# Side-chain swaps in an antibody Fv against a dockerin repeat protein

The starting design was an antibody Fv modelled against a bacterial dockerin type I repeat-containing protein, with both heavy chain (HC) and light chain (LC) at the interface.

Target: MLNEKLTGANIQYQERIIGDVNADGALTISDVVLLQKWLLAVPDTQLADWKAADFNEDQTLNGFDLCQMRYALLKQEENAKQ

Starting Fv: VH: EVQLQQSGAELVKPGASVKLSCTASGFTYTNYYMHWVKQRPEQGLEWIGRIDMLLLSTKYDPKFQGKATITADTSSNTAYLQLSSLTSEDTAVYYCARGEEMLYWGQGTTLTVSS VL: DIVLTQSQKFMSTSVGDRVSVTCKASQNDLEYLAWYQQKPGQSPKALIYSISNRASGVPDRFTGSGSGTDFTLTISNVQSEDLAEYFCQQIYNGIGTFGGGTKLEIK

In silico complex, binder last:
Amino acid sequence: MLNEKLTGANIQYQERIIGDVNADGALTISDVVLLQKWLLAVPDTQLADWKAADFNEDQTLNGFDLCQMRYALLKQEENAKQ
Amino acid sequence: EVQLQQSGAELVKPGASVKLSCTASGFTYTNYYMHWVKQRPEQGLEWIGRIDMLLLSTKYDPKFQGKATITADTSSNTAYLQLSSLTSEDTAVYYCARGEEMLYWGQGTTLTVSS
Amino acid sequence: DIVLTQSQKFMSTSVGDRVSVTCKASQNDLEYLAWYQQKPGQSPKALIYSISNRASGVPDRFTGSGSGTDFTLTISNVQSEDLAEYFCQQIYNGIGTFGGGTKLEIK
């Protein structure tokens, strides 16, 4: 099915990082901000890799995905302190 | 270079349970999926399910609901596949594979279920 | 419940030939389509991801193509080391499915 809500460039990468919607190779706070802008329909907001934010893999992005992304960022930071 | 190391071969009796493991190394930390795949002798590949290695959410092929349980220990980058109520139909090589499109594969673990 | 059909279970070819392995999906709702090579006695190896992107280290004689329900792995200038079984694989709503496999024999 066509995903009418999303636009983006062709992604050429080795491995998708879950949550990395700007496709810069890391999950950071900038990904959370970008997803939030997209969900609020802020003009000129584009997700380079929207599937990275589809945490329940239902091909739809919503507030659940934002909550999961924030939680993933926190878990990632906890693991990095090890 | 991502590497996946799987646990050793298992010989078990029907009715038992077994827990196989797959440990990932050779990378900076990333949020990724780990998949489990079954291959019976002289047969094709069957997808069992996958786990989000950070958030621990799972999805399974319906054919493996009740048979397979996928878990993980995020701190050790290890995923587990538990198979219950083993029968001869469970005799197979089991692979782990990493990434949404399974770009990295483990070496396989041979499970033999025999009386 | 997406089914992937690889209609040819066996194919035979010669070094230097061009061969195409086909994969047909039962629905056109695929998120991903990938191709894997499994040489005798080895683990599967990724060849193609997202329909047409070669995995790292894969020779450019391997190309993936297709759309809708019809997908093809093409091997140009076949080499003796291409003796393997080839599987397509898809993901839809997080659920994966493999095709039945195509064994390529090299004369």

Numbering runs sequentially along each chain rather than following an antibody scheme, and residues without an HC or LC prefix are the target's. All structures and binding effects here are computational estimates, still to be confirmed by experiment.

The Fv lay across two target loops and a helix. Along the Y13–I18 loop, HC N31 hydrogen-bonded to the I18 backbone, while HC R98 and HC E100 formed salt bridges with E15 and R16. On the N56–Q59 loop, HC R50 paired with E57, and LC E31 and LC N93 hydrogen-bonded to Q59. HC L54 and HC L55 rested against the helix bearing Y71, A72 and K75. Each mutant was compared with the baseline, the best design up to that point.

## HC L54T

Relative to the baseline, HC L54T weakened the predicted association. The CDR-H2 leucine had lain against A72 and K75, and with threonine the complex could not be placed reliably. A shorter, more polar side chain probably covers this helical surface less well.

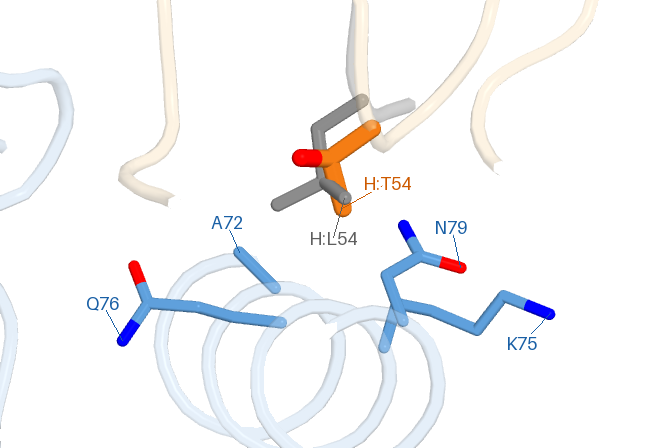
HC L54T beside A72, K75 and Q76, with the old side chain in gray, the new one in orange and target residues in blue. Throughout, dashed lines are the polar contacts of just the one model drawn; some don't hold up in repeat predictions, and the text doesn't count them.

## LC Y49R

There was reason to expect that LC Y49R would make binding neither stronger nor weaker. The framework tyrosine had hydrogen-bonded to the Y13 backbone. Arginine leaned against Y13 instead, and HC L54 and HC L103 picked up contacts, but its positive charge near R16 may have offset those gains. The tyrosine stayed.

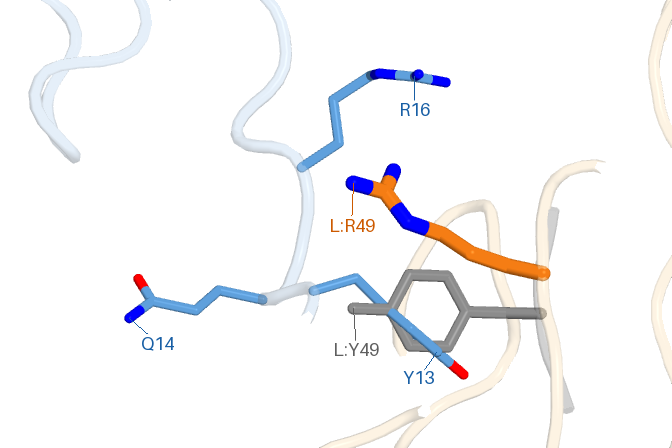
LC Y49R with Y13, Q14 and R16.

## HC Y33H

The binding outlook for HC Y33H was likely positive. In CDR-H1, tyrosine had touched both I18 and E57, whereas histidine kept only I18. The smaller ring may fit more comfortably, though the contacts alone do not explain the gain. This mutant became the baseline.

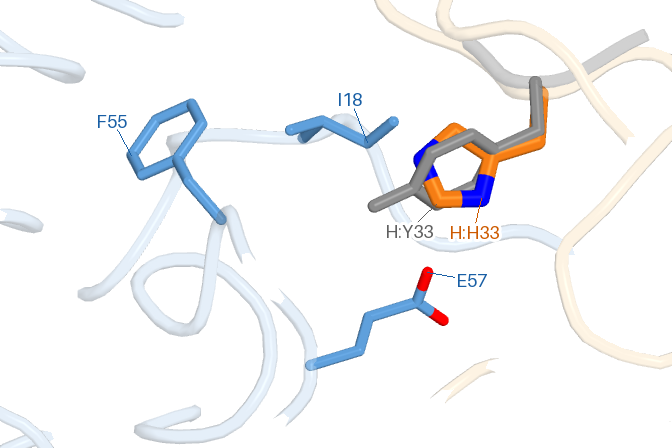
HC Y33H with I18, F55 and E57.

## HC Y32P

For HC Y32P, computed affinity was far lower than the baseline's. The tyrosine had only grazed E15 and I18, yet the mutant had no dependable binding geometry. Proline restricts the backbone and removes its amide hydrogen, so it may have distorted CDR-H1 right beside HC N31.

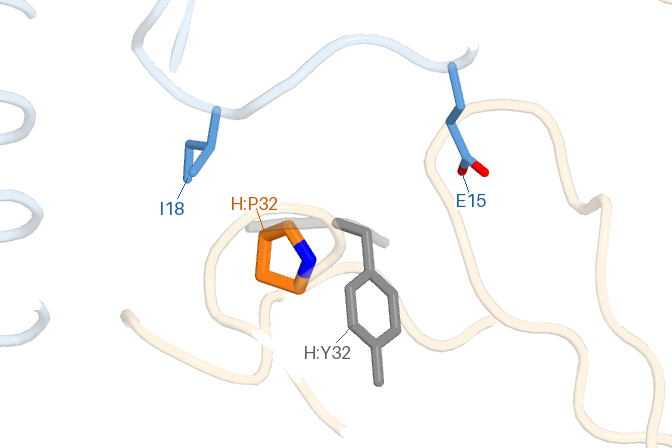
HC Y32P with E15 and I18.

## HC Y32D with LC E31K/Y92E/G94S

Once HC Y32D and LC E31K/Y92E/G94S were made, the Fv was predicted to grip far more loosely. LC Y92 had rested against Q59, while the other three residues made only glancing contacts: HC Y32 with E15 and I18, LC E31 with K51 and Q59, and LC G94 with E57. The mutant could not be positioned with confidence. Aspartate near E15 or lysine near K51 could be repulsive, but no single swap can be blamed.

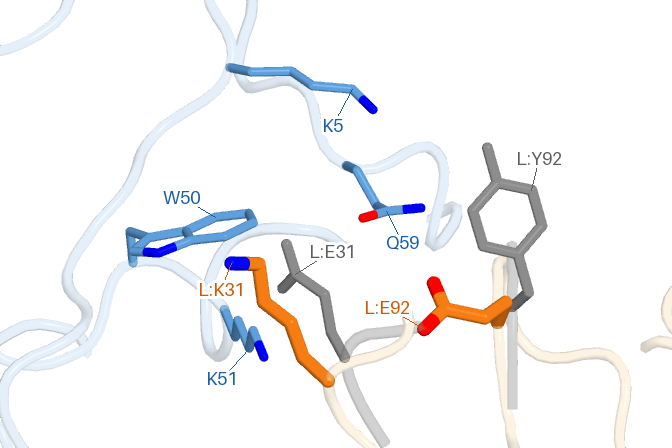
LC E31K and LC Y92E with W50, K51 and Q59, the mutant laid onto the earlier design's pose.

## LC E31L

Against the baseline, LC E31L greatly strengthened the modelled association. The CDR-L1 glutamate had merely brushed K51 and Q59. Leucine settled against W50 and Q59, with backbone hydrogen bonds to K51 and Q59, suggesting that this spot suits a nonpolar side chain better than a charged one.

The pose shifted too. HC E101 gained a salt bridge with R16, HC Y104 reached E15, and HC L55 traded F55 for K75. The HC R50–E57 salt bridge and the hydrogen bond from HC K59 to N56 were lost, so the benefit may belong partly to the overall reseating. The swap was carried forward.

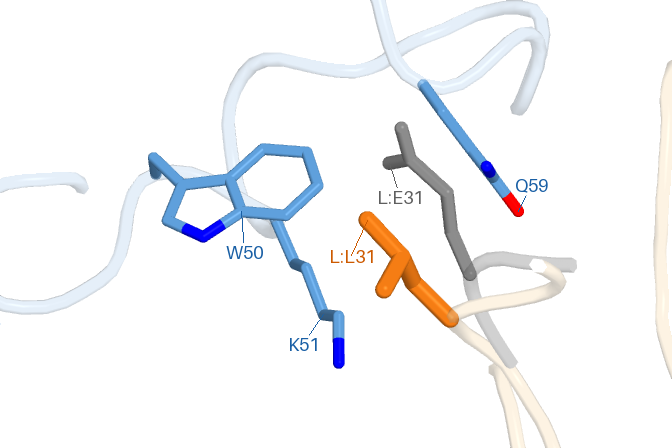
LC E31L with W50, K51 and Q59, the old binder laid onto the new pose.

## LC N53L

LC N53L was expected to leave binding about where it was. The CDR-L2 asparagine had no persistent partner, and leucine reached Y13. That added nonpolar contact was apparently too little to matter, and the baseline stood.

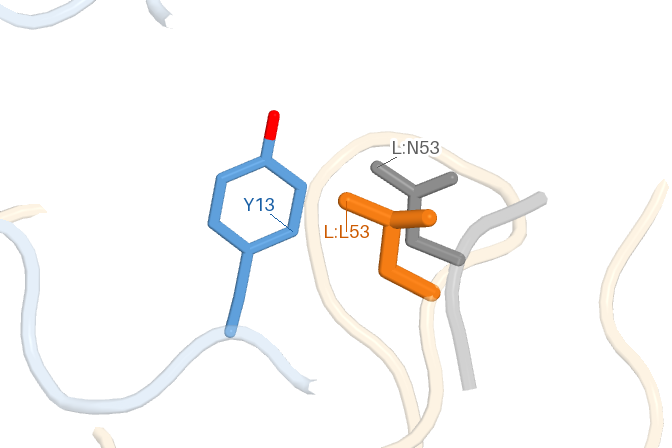
LC N53L with Y13.

## HC N31I

For HC N31I, the predicted effect on binding was negative. Asparagine had nestled against I17 and I18, hydrogen-bonding to Q76 and, through both side chain and main chain, to the I18 backbone. Isoleucine touched I18 and L27 but made none of those bonds, and HC Y29 lost its hold on E15. Despite its hydrophobic neighbours, this position seems to need polar anchoring.

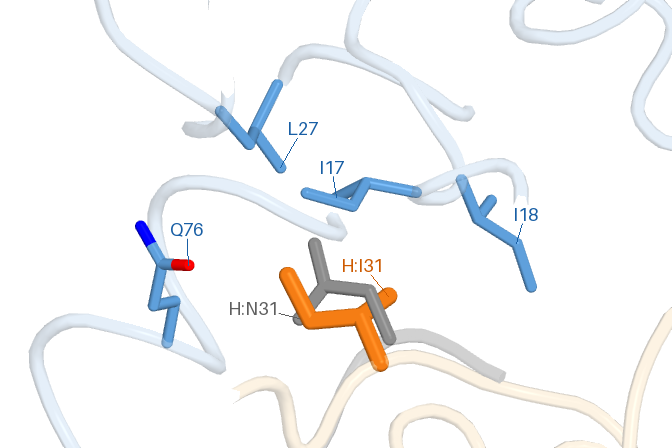
HC N31I with I17, I18, L27 and Q76.

## HC Y29P/N31A/L55I with LC N93T

Predicted affinity fell far below the baseline's with HC Y29P/N31A/L55I and LC N93T. HC P29 kept I17 but lost E15. HC A31 retained the main-chain bond to I18 without the amide's other hydrogen bonds, and HC I55 held Y71 and A72 but not K75. LC T93 preserved the backbone bond to E57, while LC D29 and LC L31 lost theirs to the target. The damage was widespread and cannot be apportioned among the swaps.

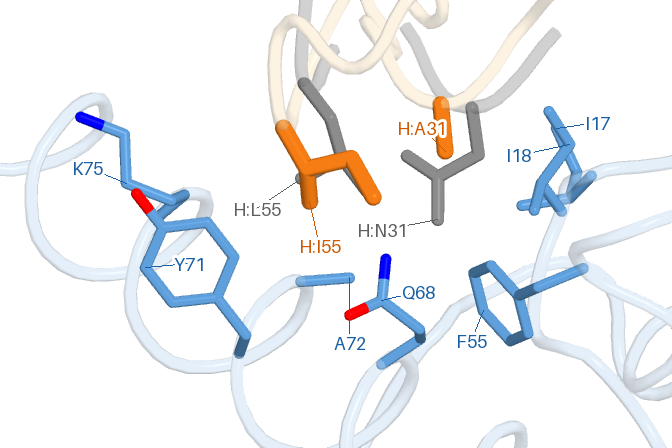
HC N31A and HC L55I with I17, I18, Y71, A72 and K75.

## HC L103D

With HC L103D in place, the modelled grip was looser than the baseline's. At this CDR-H3 position, both leucine and aspartate only skimmed Q14 and E15, but HC Y29 lost its contacts with E15 and I17. A carboxylate near E15 may have unsettled that stretch of the interface.

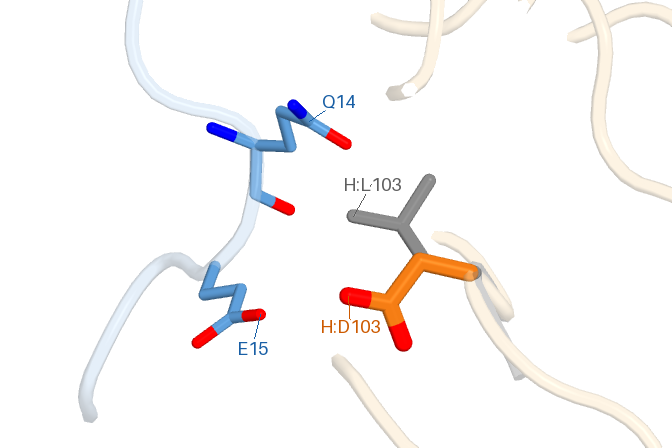
HC L103D with Q14 and E15, the old binder laid onto the new pose.

## LC Y92W

LC Y92W did not appreciably alter the computed association. In CDR-L3, tryptophan lay against D58 and Q59 just as tyrosine had. Either aromatic ring seemed adequate, and the baseline was unchanged.

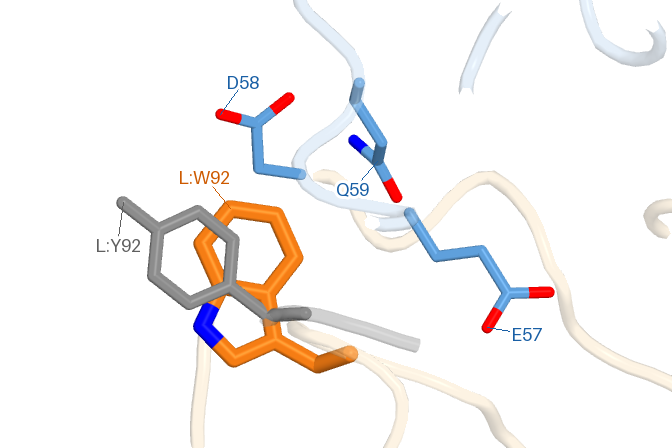
LC Y92W with E57, D58 and Q59.

## HC R98K

HC R98K could be expected to bind much as the baseline did. Lysine preserved arginine's salt bridge with E15, while HC L103 gained contact with that glutamate and HC Y29 lost some. Either cation appeared to serve, and arginine was retained.

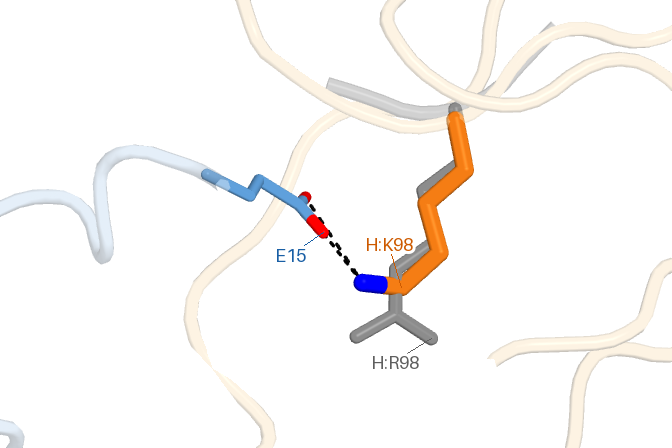
HC R98K with E15.

## HC Y104N

The binding outlook for HC Y104N was likely neutral. Tyrosine had leaned on E15, whereas asparagine hardly reached it, and HC Y29 also lost its packing there. Those contacts apparently contributed little. The swap was not kept.

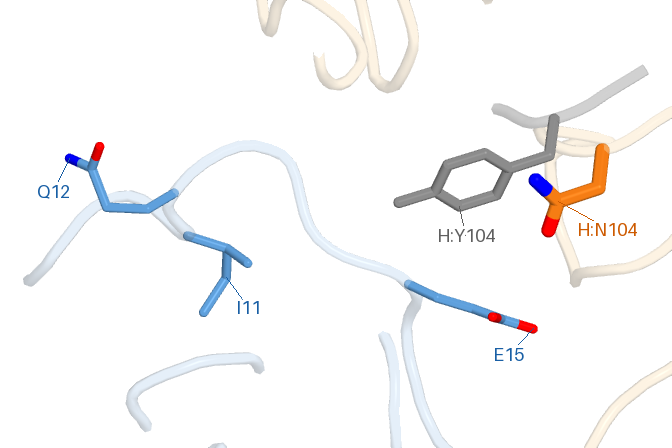
HC Y104N with I11, Q12 and E15.

## HC E100Q with LC Y49L/N53L/Y92W

For HC E100Q with LC Y49L/N53L/Y92W, computed affinity was higher than the baseline's. HC E100 had formed a salt bridge with R16 but sat close to the like charge of E57. Glutamine removed that conflict, hydrogen-bonded to R16 and the K51 backbone, and touched I18.

LC positions 49 and 53, previously without steady partners, now both met Y13 as leucines, and LC L53 also reached I11. LC W92 kept D58 and Q59. HC E101 gained packing and a hydrogen bond with Y13, and HC L103 closed on E15.

LC N53L and LC Y92W had each been neutral alone, which points toward HC E100Q, LC Y49L or cooperation among the swaps, without separating them. All four entered the baseline.

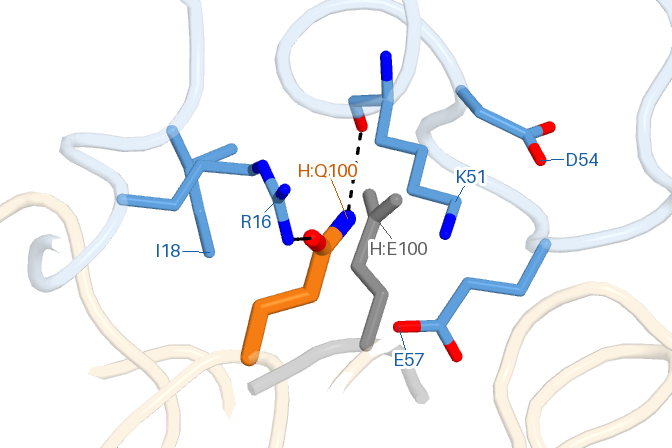
HC E100Q with R16, I18, K51 and E57.

## LC S56Y

After LC S56Y, the Fv was predicted to hold on about as tightly as the baseline. The CDR-L2 serine had hydrogen-bonded to Q12, which tyrosine only brushed. A new backbone bond from LC A55 to Q12 may have compensated. Serine stayed.

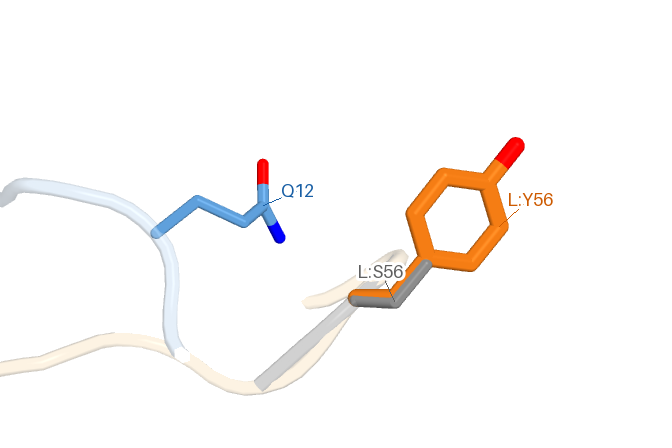
LC S56Y with Q12.

## LC L30G

Compared with the baseline, LC L30G weakened the modelled association. Neither leucine nor glycine made much contact with Q59, but neighbouring LC L31 lost its backbone hydrogen bond to that residue, even as HC Y29 gained contact with N79. Glycine may have loosened CDR-L1, and the swap was dropped.

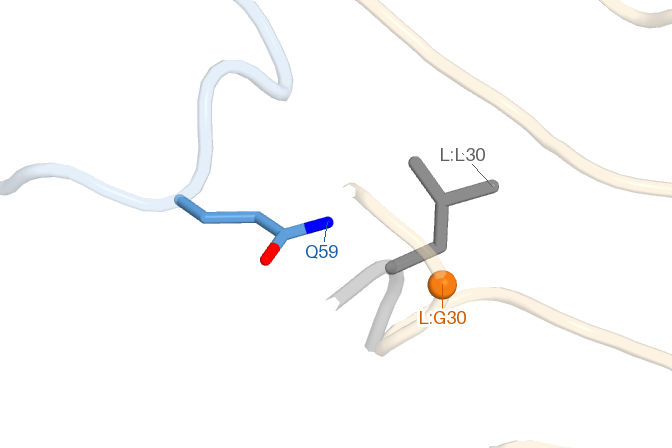
LC L30G with Q59.

## The final design and what the target favors

The best design carried HC Y33H/E100Q and LC E31L/Y49L/N53L/Y92W. It was predicted to bind far better than the starting Fv, with a confidently modelled interface.

Final Fv: VH: EVQLQQSGAELVKPGASVKLSCTASGFTYTNYHMHWVKQRPEQGLEWIGRIDMLLLSTKYDPKFQGKATITADTSSNTAYLQLSSLTSEDTAVYYCARGQEMLYWGQGTTLTVSS VL: DIVLTQSQKFMSTSVGDRVSVTCKASQNDLLYLAWYQQKPGQSPKALILSISLRASGVPDRFTGSGSGTDFTLTISNVQSEDLAEYFCQQIWNGIGTFGGGTKLEIK

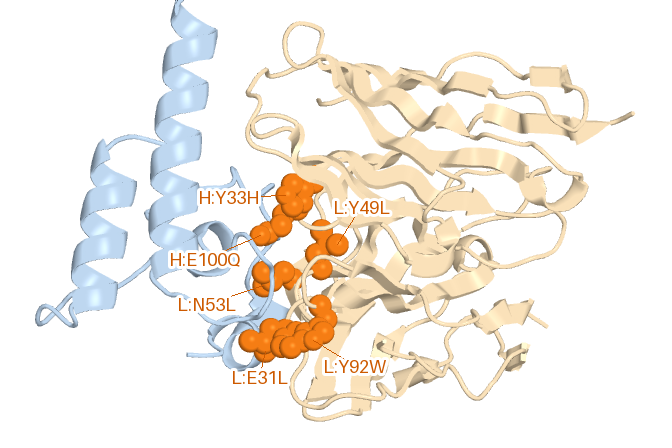
The whole final complex, with the target in pale blue, the binder in pale orange and side chains differing from the start as orange spheres.

The predictions favor leucine at LC 31 against W50 and Q59, the largest single gain, and leucine at HC 54 against the helix, flanked by HC L55. At I18, they favor a hydrogen-bonding asparagine at HC 31 and histidine over tyrosine at HC 33. Arginine or lysine at HC 98 suits E15, and either tyrosine or tryptophan at LC 92 suits D58 and Q59. Neutral glutamine at HC 100 between R16 and E57, and leucines at LC 49 and LC 53 against Y13, are favored only as part of a combination.

They argue against a shorter polar residue at HC 54, isoleucine at HC 31, and an acid at HC 103 near E15. They also disfavor proline at HC 32 and glycine at LC 30, positions that made little direct contact but probably supported the loops presenting HC N31 and LC L31.